Designing a nanobody against UPF0102 protein EYC71_09115

How does a binder grip a surface where greasy and charged side chains sit almost side by side? That is the problem posed by this site on UPF0102 protein EYC71_09115, from Gammaproteobacteria. A helix mixes leucines with glutamate, lysine and small polar groups, and a nearby strand offers backbone hydrogen bonds. Covering the hydrocarbon can pay, but burying a polar group without a partner has a cost. However plausible they look, all the structures and binding effects here are computed, and none has been measured.

The target sequence: MQVMRSSGSLFENIALAHVKAQGLSLLERNFNCRFGEIDLILREGNVVVFLEVRYRKSQAFGGAMQSIGSHKRERLLKAASLFLQSRPEFARNACRFDVMAIAGSAQQPDINWQRNAFEAC

The starting nanobody: QVQLVETGGGLVQPGGSLKLSCAASGSSGSIINAGWYRQAPGKQRELVATMFSSSDTDSEDSVKGRFTISRDNAKNTVYLQMNSLKPEDTAVYYCNALIRGRGMAFYWGQGTQVTVSS

A model of the two together, with the target as the first chain:
């Protein structure tokens, strides 16, 4: 059975490959709860990384580099809190929230990885 | 090192009240999200209440209307006011918090026992 992939899934795969090349490992993908969702949950050493992947097919107004709005930030924090609460093995681990903005095409993606995106906001 | 320390547990009669406190020590950071969980003997740890902001809270249906979560950011302290206590509320109560300081980290407390006996 062949699975049809959306553009979002394709760019999430590109993001995952990119962060793996930088030494991060995957903990969970597409975590969903009643408060929100998190695209990628990763580990860098002892740090749990919550990564939001943003894609813009077009470079129209706003671009993929726009800051995360307050509503989306709240949903990410709620979802991350539930993930950590459900996984006591990550007690005492530091965590951070990153945004990876992807533009261009899947064949030639333009990747901008913003670490600690909430602190920058 | 940040530590969360629960206090305020104890033995109480059905219908009584307790106020649990959870103080964050060793931290100059801000509490971003906080919550309370409980674990009864032989059961899994379960959510009691969580607070995302002073006006955005969530709680388990079995405690809704009876338990209220709150915080004092100046004291880095989270509270759980428990009213109309029932024997079914007997458990070890744990607080948790996502704290932003030099970075973000999620912490659990050691737990405090609440026993409601008729």
């Amino acid at each position: 059975m062949q699975v049809m992939r959306s553009s979002g899934s394709l760019f999430e795969n590109i993001a995952l490959a990119h962060v793996k090349a930088q030494g991060l490992s995957l903990l969970e993908r597409n975590f969903n709860c009643r408060f929100g969702e998190i695209d990628l949950i990763l580990r860098e050493g002892n740090v749990v990384v919550f990564l939001e992947v943003r894609y813009r097919k077009s470079q129209a107004f706003g671009g993929a580099m726009q800051s995360i709005g307050s509503h989306k930030r709240e949903r990410l924090l709620k979802a991350a809190s539930l993930f950590l609460q459900s996984r006591p093995e990550f007690a005492r681990n530091a965590c951070r929230f990153d945004v990876m903005a992807i533009a261009g095409s899947a064949q030639q993606p333009d990747i901008n990885w913003q670490r600690n995106a909430f602190e920058a906001c | 090192q940040v530590q969360l320390v629960e206090t305020g547990g104890g033995l109480v009669q059905p219908g009584g009240s307790l106020k649990l406190s959870c103080a964050a020590s060793g931290s100059s950071g801000s509490i971003i999200n906080a919550g309370w969980y409980r674990q009864a003997p032989g059961k899994q740890r379960e959510l009691v209440a969580t607070m995302f902001s002073s006006s955005d809270t969530d709680s388990e249906d079995s405690v809704k209307g009876r338990f209220t979560i709150s915080r004092d950011n100046a004291k880095n302290t989270v509270y759980l006011q428990m009213n109309s206590l029932k024997p079914e509320d007997t458990a070890v109560y744990y607080c948790n918090a996502l704290i932003r300081g030099r970075g973000m980290a999620f912490y659990w407390g050691q737990g405090t026992q609440v026993t409601v006996s008729s």

Residues are numbered sequentially along each chain, without an antibody numbering scheme. At the start, the binder's Asn33 in CDR1 hydrogen-bonds to the target helix, while Asp56 and Asp58 in CDR2 pair with target Lys78 and Arg34. In CDR3, Met104 makes a backbone hydrogen bond to target Cys95, and Phe106 lies against the helix. Each step applies a pair of binder mutations to the current lead, the best design so far.

1. N33F in CDR1 and N96F in CDR3 are together predicted to strengthen binding. Asn33 gives up hydrogen bonds to target Ser81 and the Leu77 backbone, and the new ring rests on Leu77 and Lys78. Position 96 trades a hydrogen bond to target Gln85 for contact with Ser81. Covering the hydrocarbon of leucine and lysine plausibly helps, but the binder also resettles and loses its Asp56 salt bridge, so neither mutation can claim the gain alone. Both enter the current lead.

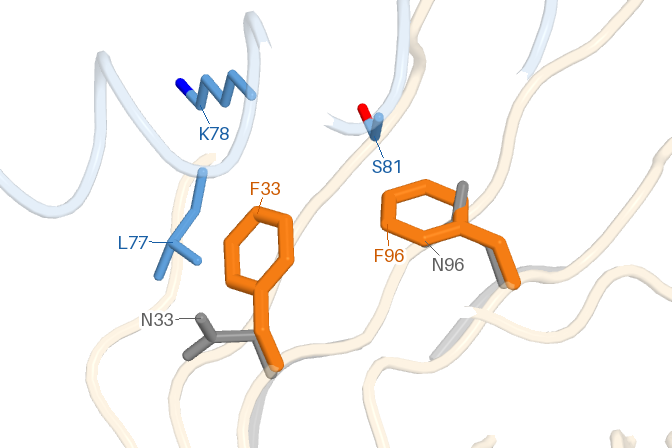
N33F and N96F by target Leu77, Lys78 and Ser81, with the old binder laid onto the new pose; old side chains are gray, new ones orange and target residues blue. The close-ups each come from a single predicted structure, whose polar contacts are dashed; the description keeps to bonds found in a majority of the models.

2. With G103Y and M104L, both in CDR3, predicted affinity rises. Gly103 has no lasting contact, whereas tyrosine reaches target Ala94. Leu104 keeps methionine's backbone hydrogen bond to target Cys95 and its contact with Phe97, and also fits against Cys95. The likely benefit is more nonpolar cover around the backbone pairing. Both mutations are carried forward.

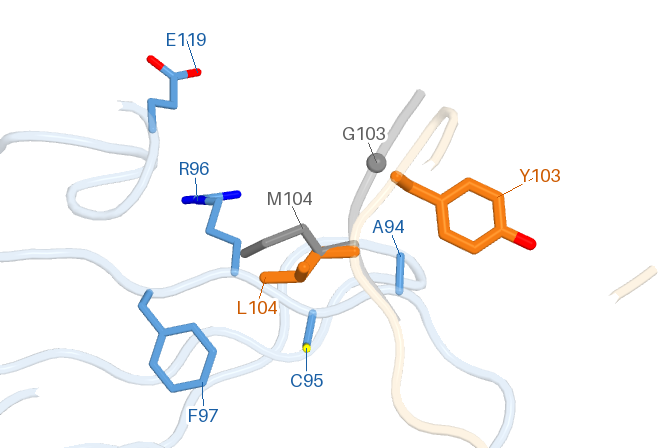
G103Y and M104L beside target Ala94, Cys95 and Phe97.

3. F96N and A105Q, again in CDR3, are predicted to weaken binding greatly. In the current lead, Phe96 only grazes target Ser81, and Ala105 sits lightly against Asn93, Ala94 and Cys95. The variant cannot be placed reliably on the target. Glutamine may be too large beside the strand, though those faint contacts do not establish a cause. The pair is dropped.

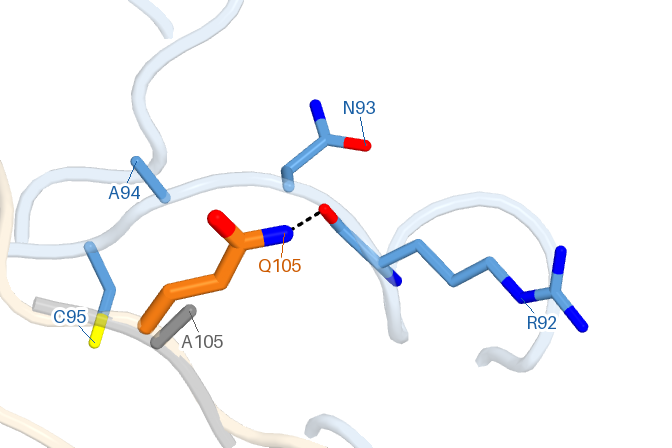
A105Q near target Asn93, Ala94 and Cys95.

4. The CDR1 mutations S30I and F33Y give a design that ranks worse. Position 30 stays clear of the target with either side chain. Tyr33 retains target Leu77 but loses the contact that phenylalanine makes with Lys78, and the binder's Tyr37 loses contact with Leu82. Perhaps the added hydroxyl disturbs the seating of the ring. The current lead stands.

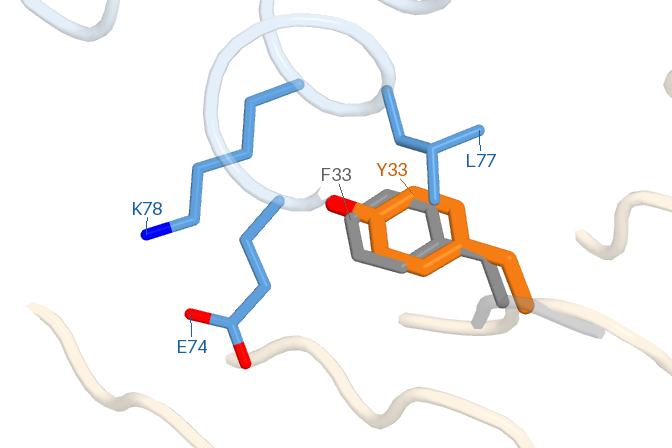
F33Y with target Glu74, Leu77 and Lys78.

5. F33P in CDR1 with L98V in CDR3 is expected to make a much weaker binder. Phe33 covers target Leu77 and Lys78, while Leu98 just brushes Leu77, Cys95 and Phe97. No trustworthy arrangement emerges for the variant. Proline removes the aromatic ring and constrains the backbone, and valine shortens the reach at 98; either could contribute. Neither is kept.

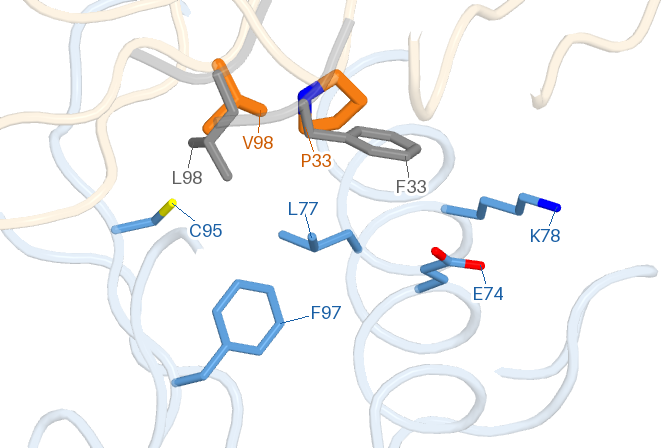
F33P and L98V with target Leu77, Lys78, Cys95 and Phe97.

6. D56H in CDR2 and F96N in CDR3 are predicted to improve binding greatly. Asp56 sits near target Glu74, one negative charge facing another, whereas histidine lies against that glutamate and hydrogen-bonds to it. Asn96 turns a glancing contact with target Ser81 into a hydrogen bond. The binder's rings also gain contacts, Phe33 with Ser81 and Phe52 with Glu74 and Lys78. Relieving repulsion and satisfying a hydroxyl are both plausible gains. Since F96N also appears in step 3, suspicion there now falls more on A105Q. This design becomes the current lead.

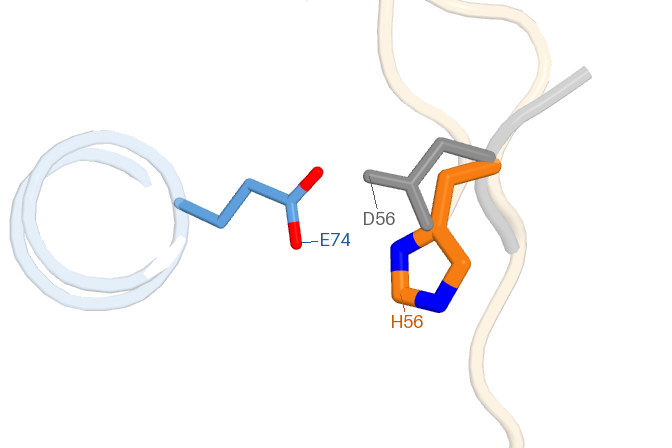
D56H next to target Glu74.

7. After F33W in CDR1 and F106M in CDR3, predicted affinity falls sharply. Phe33 spans target Leu77, Lys78 and Ser81, and Phe106 nestles among Ala80, Ser81, Leu84 and Cys95. Where the variant would sit is uncertain. Tryptophan may be too bulky for the first site, and flexible methionine may fill the second less well than a flat ring. Both are discarded.

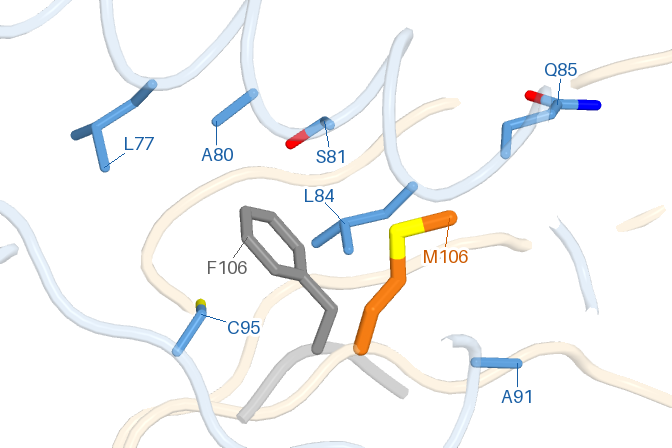
F106M among target Ala80, Ser81, Leu84 and Cys95.

8. F33Q in CDR1 and F52D in CDR2 rank far worse. The original rings share target Leu77 and Lys78, with Phe52 also reaching Glu74. With polar groups in their place, the model finds no dependable way to dock the binder. The pair probably strips the nonpolar cover from Leu77, and aspartate could also repel Glu74. The current lead is unchanged.

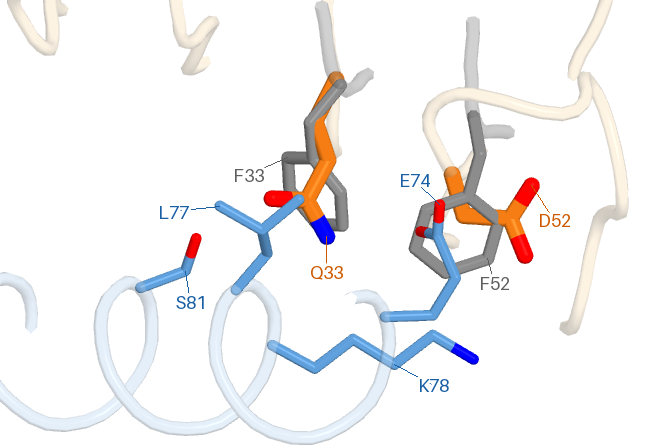
F33Q and F52D facing target Glu74, Leu77, Lys78 and Ser81.

9. F33Q, this time with F52R, is predicted to impair binding severely. Arginine could in principle pair with target Glu74, but it would also approach the positive Lys78, and the variant has no reliable placement. Neither charge at 52 works alongside Gln33, which suggests that the lost rings matter, although the shared glutamine could explain both results. These mutations are set aside.

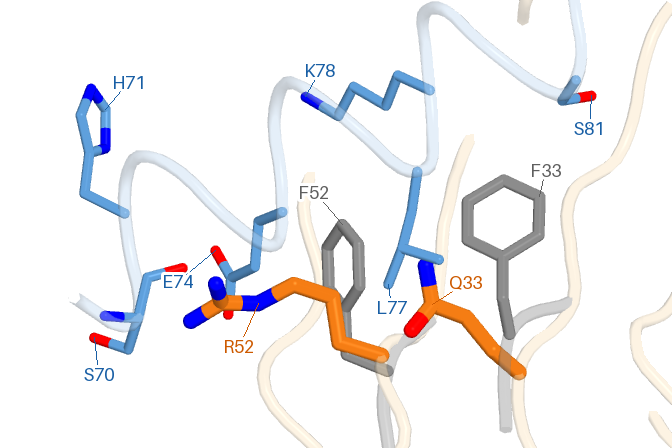
F33Q and F52R by target Glu74, Leu77 and Lys78, with the variant laid onto the earlier design's pose.

10. With F52L in CDR2 and F106L in CDR3, the nanobody is expected to be a far weaker binder. Both positions stay hydrophobic, yet the ring contacts around target Leu77 and Leu84 give way to a complex too uncertain to read. Greasiness alone seems insufficient: at least one of these sites probably needs the breadth or shape of phenylalanine. The current lead keeps both rings.

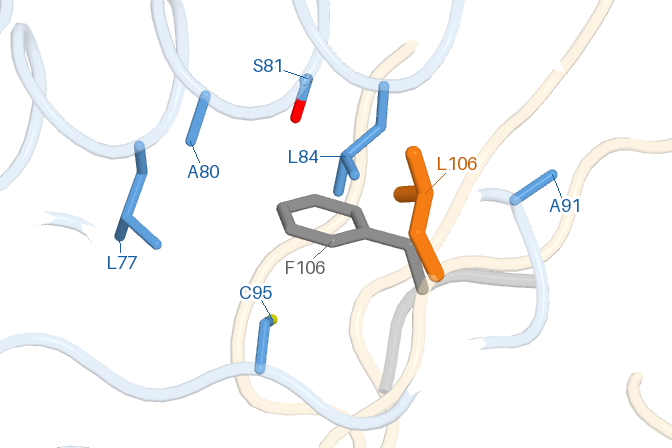
F106L with target Ala80, Ser81, Leu84 and Cys95.

11. I32L in CDR1 and H56D in CDR2 lower predicted affinity steeply. Ile32 touches target Ala120, while leucine merely skims Leu77. Asp56 forms a salt bridge with target Lys78, but it loses histidine's hydrogen bond and again puts negative charge beside Glu74. The binder moves, and its Tyr37 loses hydrogen bonds to Ser81 and the Leu82 backbone. The new salt bridge apparently cannot offset these losses, and the pair is rejected.

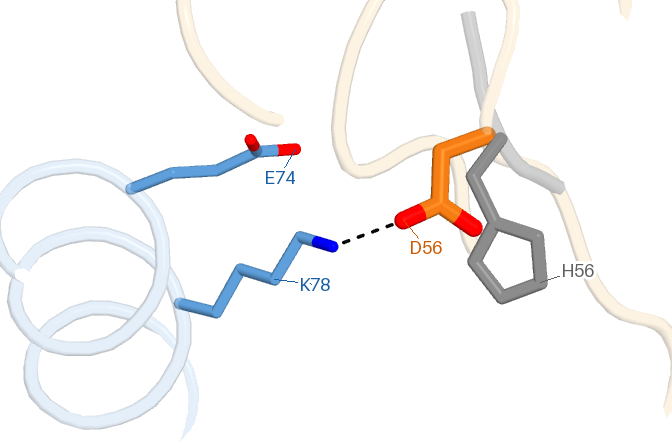
H56D near target Glu74 and Lys78, with the old binder laid onto the new pose.

12. F33G in CDR1 and N96Q in CDR3 are predicted to weaken binding drastically. Glycine removes the whole side chain that covers target Leu77 and Lys78. Glutamine keeps the amide of Asn96, but its extra length may spoil the hydrogen bond to target Ser81. These remain inferences, since the modelled complex is unreliable. Neither mutation goes forward.

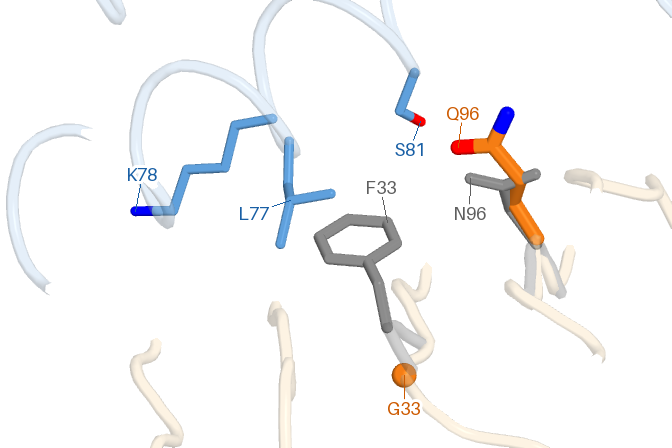
F33G and N96Q by target Leu77, Lys78 and Ser81, with the variant laid onto the earlier design's pose.

13. The design carrying F33L in CDR1 and T50L in CDR2 ranks much worse. Leu33 still meets target Leu77 but misses Lys78 and Ser81. Leu50 touches Lys78 just as threonine does, while the binder's Leu47 loses that contact and its Arg100 loses a salt bridge to Glu119. Leucine at 33 seems to cover too little of the helix, though crowding at 50 may contribute. The current lead stays.

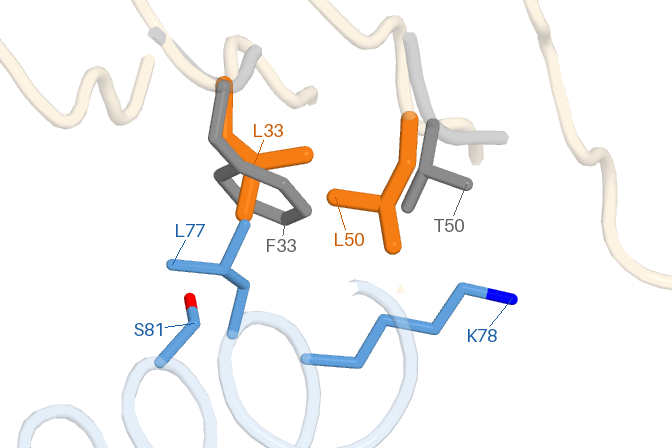
F33L and T50L against target Leu77, Lys78 and Ser81.

14. Y103G and L104M, which reverse step 2 in CDR3, are predicted to impair binding substantially. Glycine gives up target Ala94. Methionine preserves the backbone hydrogen bond to target Cys95 but loses leucine's snug fit against Cys95 and Phe97, and the binder's Arg100 again parts from Glu119. This supports the value of the Tyr103 and Leu104 pair without separating their contributions, and both remain in the current lead.

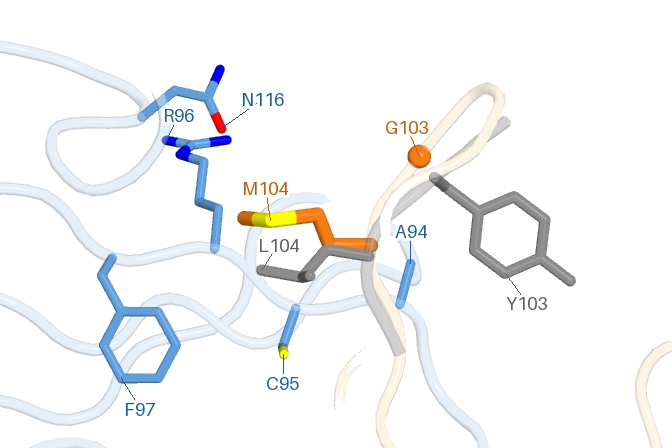
Y103G and L104M beside target Ala94, Cys95 and Phe97.

15. For D58E in CDR2 with F106V in CDR3, predicted affinity falls a long way. The longer acid switches its salt bridge from target Lys78 to Arg34. Val106 keeps target Leu84 and gains a backbone hydrogen bond to Arg92, but loses Ala80, Ser81 and Cys95. The binder repositions, taking its Phe33 off Leu77 and breaking the Tyr37 hydrogen bonds. An underfilled site at 106 or the changed charge pairing could be responsible. Both mutations are dropped.

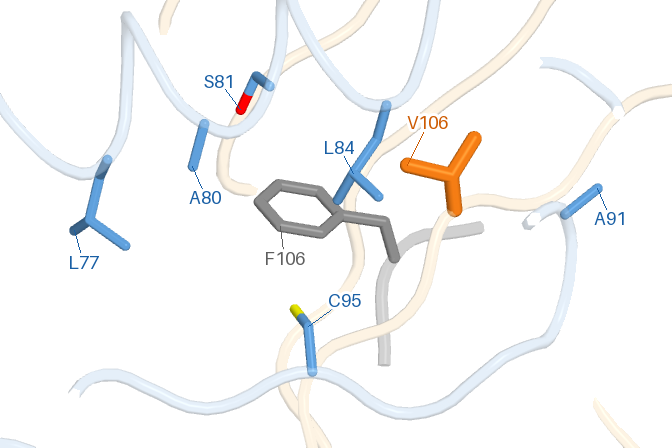
F106V among target Ala80, Ser81, Leu84 and Cys95.

16. L98H and A105G in CDR3 are expected to give a much weaker binder. Leu98 and Ala105 make only slight contacts around target Cys95, so the contacts do little to explain why the variant has no credible placement. Histidine may be too polar near target Leu77 and Phe97, or glycine may loosen the loop. The current lead is retained.

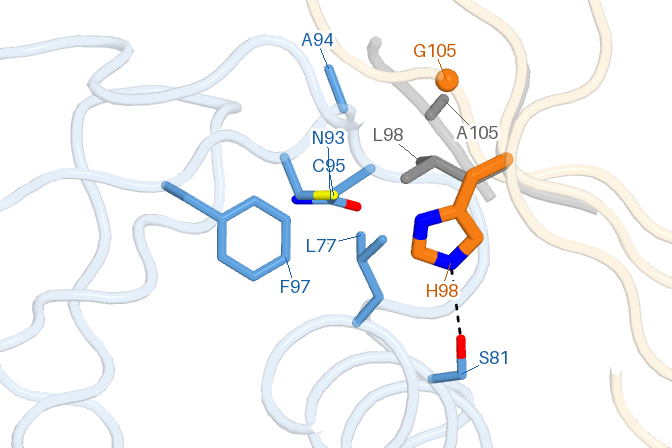
L98H and A105G near target Leu77, Ala94, Cys95 and Phe97.

17. S53M and H56N in CDR2 rank far worse. Ser53 lightly touches target Ala120 and Cys121, whereas methionine finds no consistent partner. Asn56 only brushes target Ser70 and Glu74, without histidine's hydrogen bond, and the binder's Phe33 and Phe52 lose Ser81 and Lys78, respectively. A neutral residue at 56 may therefore not be enough, although Met53 could share the blame. The pair is not adopted.

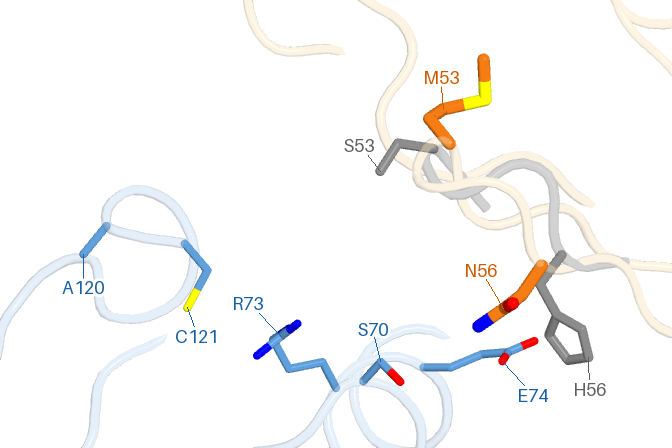
S53M and H56N with target Ser70, Glu74, Ala120 and Cys121.

The best design overall comes from step 6. It carries N33F, D56H, G103Y and M104L, with position 96 back at its original asparagine. Its interface is modelled with confidence, and it is predicted to bind far more strongly than the starting nanobody.

The final sequence: QVQLVETGGGLVQPGGSLKLSCAASGSSGSIIFAGWYRQAPGKQRELVATMFSSSHTDSEDSVKGRFTISRDNAKNTVYLQMNSLKPEDTAVYYCNALIRGRYLAFYWGQGTQVTVSS

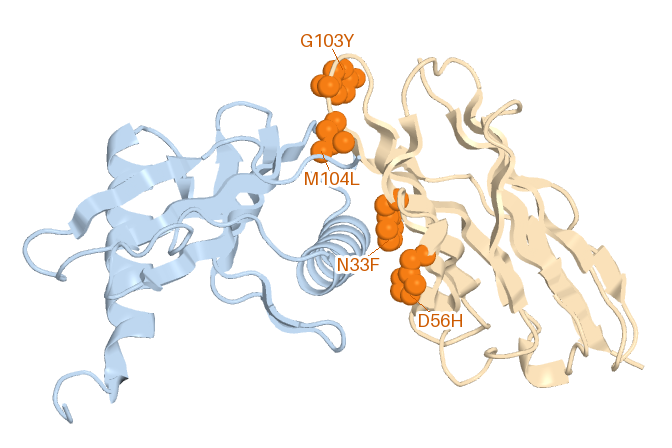
The final complex, with the target in pale blue, the binder in pale orange and the side chains that differ from the start as orange spheres.

So what does this target want? Because the mutations come in pairs, preferences at single positions are inferences. On the helix, the predictions favor phenylalanine at binder positions 33 and 52, covering target Leu77 and Lys78, and at 106, between Leu84 and Cys95. Along the strand, they favor Tyr103 over target Ala94, and Leu104 against Phe97 with its backbone bonded to Cys95.

Around these, the favored design gives polar groups matching partners. The binder's His56 hydrogen-bonds to target Glu74, and its Asn96 and framework Tyr37 to Ser81. Its Asp58, Glu60 and Arg100 pair with target Lys78, Arg34 and Glu119, respectively.

The predictions argue against negative charge facing Glu74, against replacing those phenylalanines with smaller, larger or polar side chains, and against casual changes to lightly contacting CDR3 residues such as Leu98 and Ala105. They favor well-fitted rings over the target's hydrocarbon, bordered by polar side chains of suitable length and charge.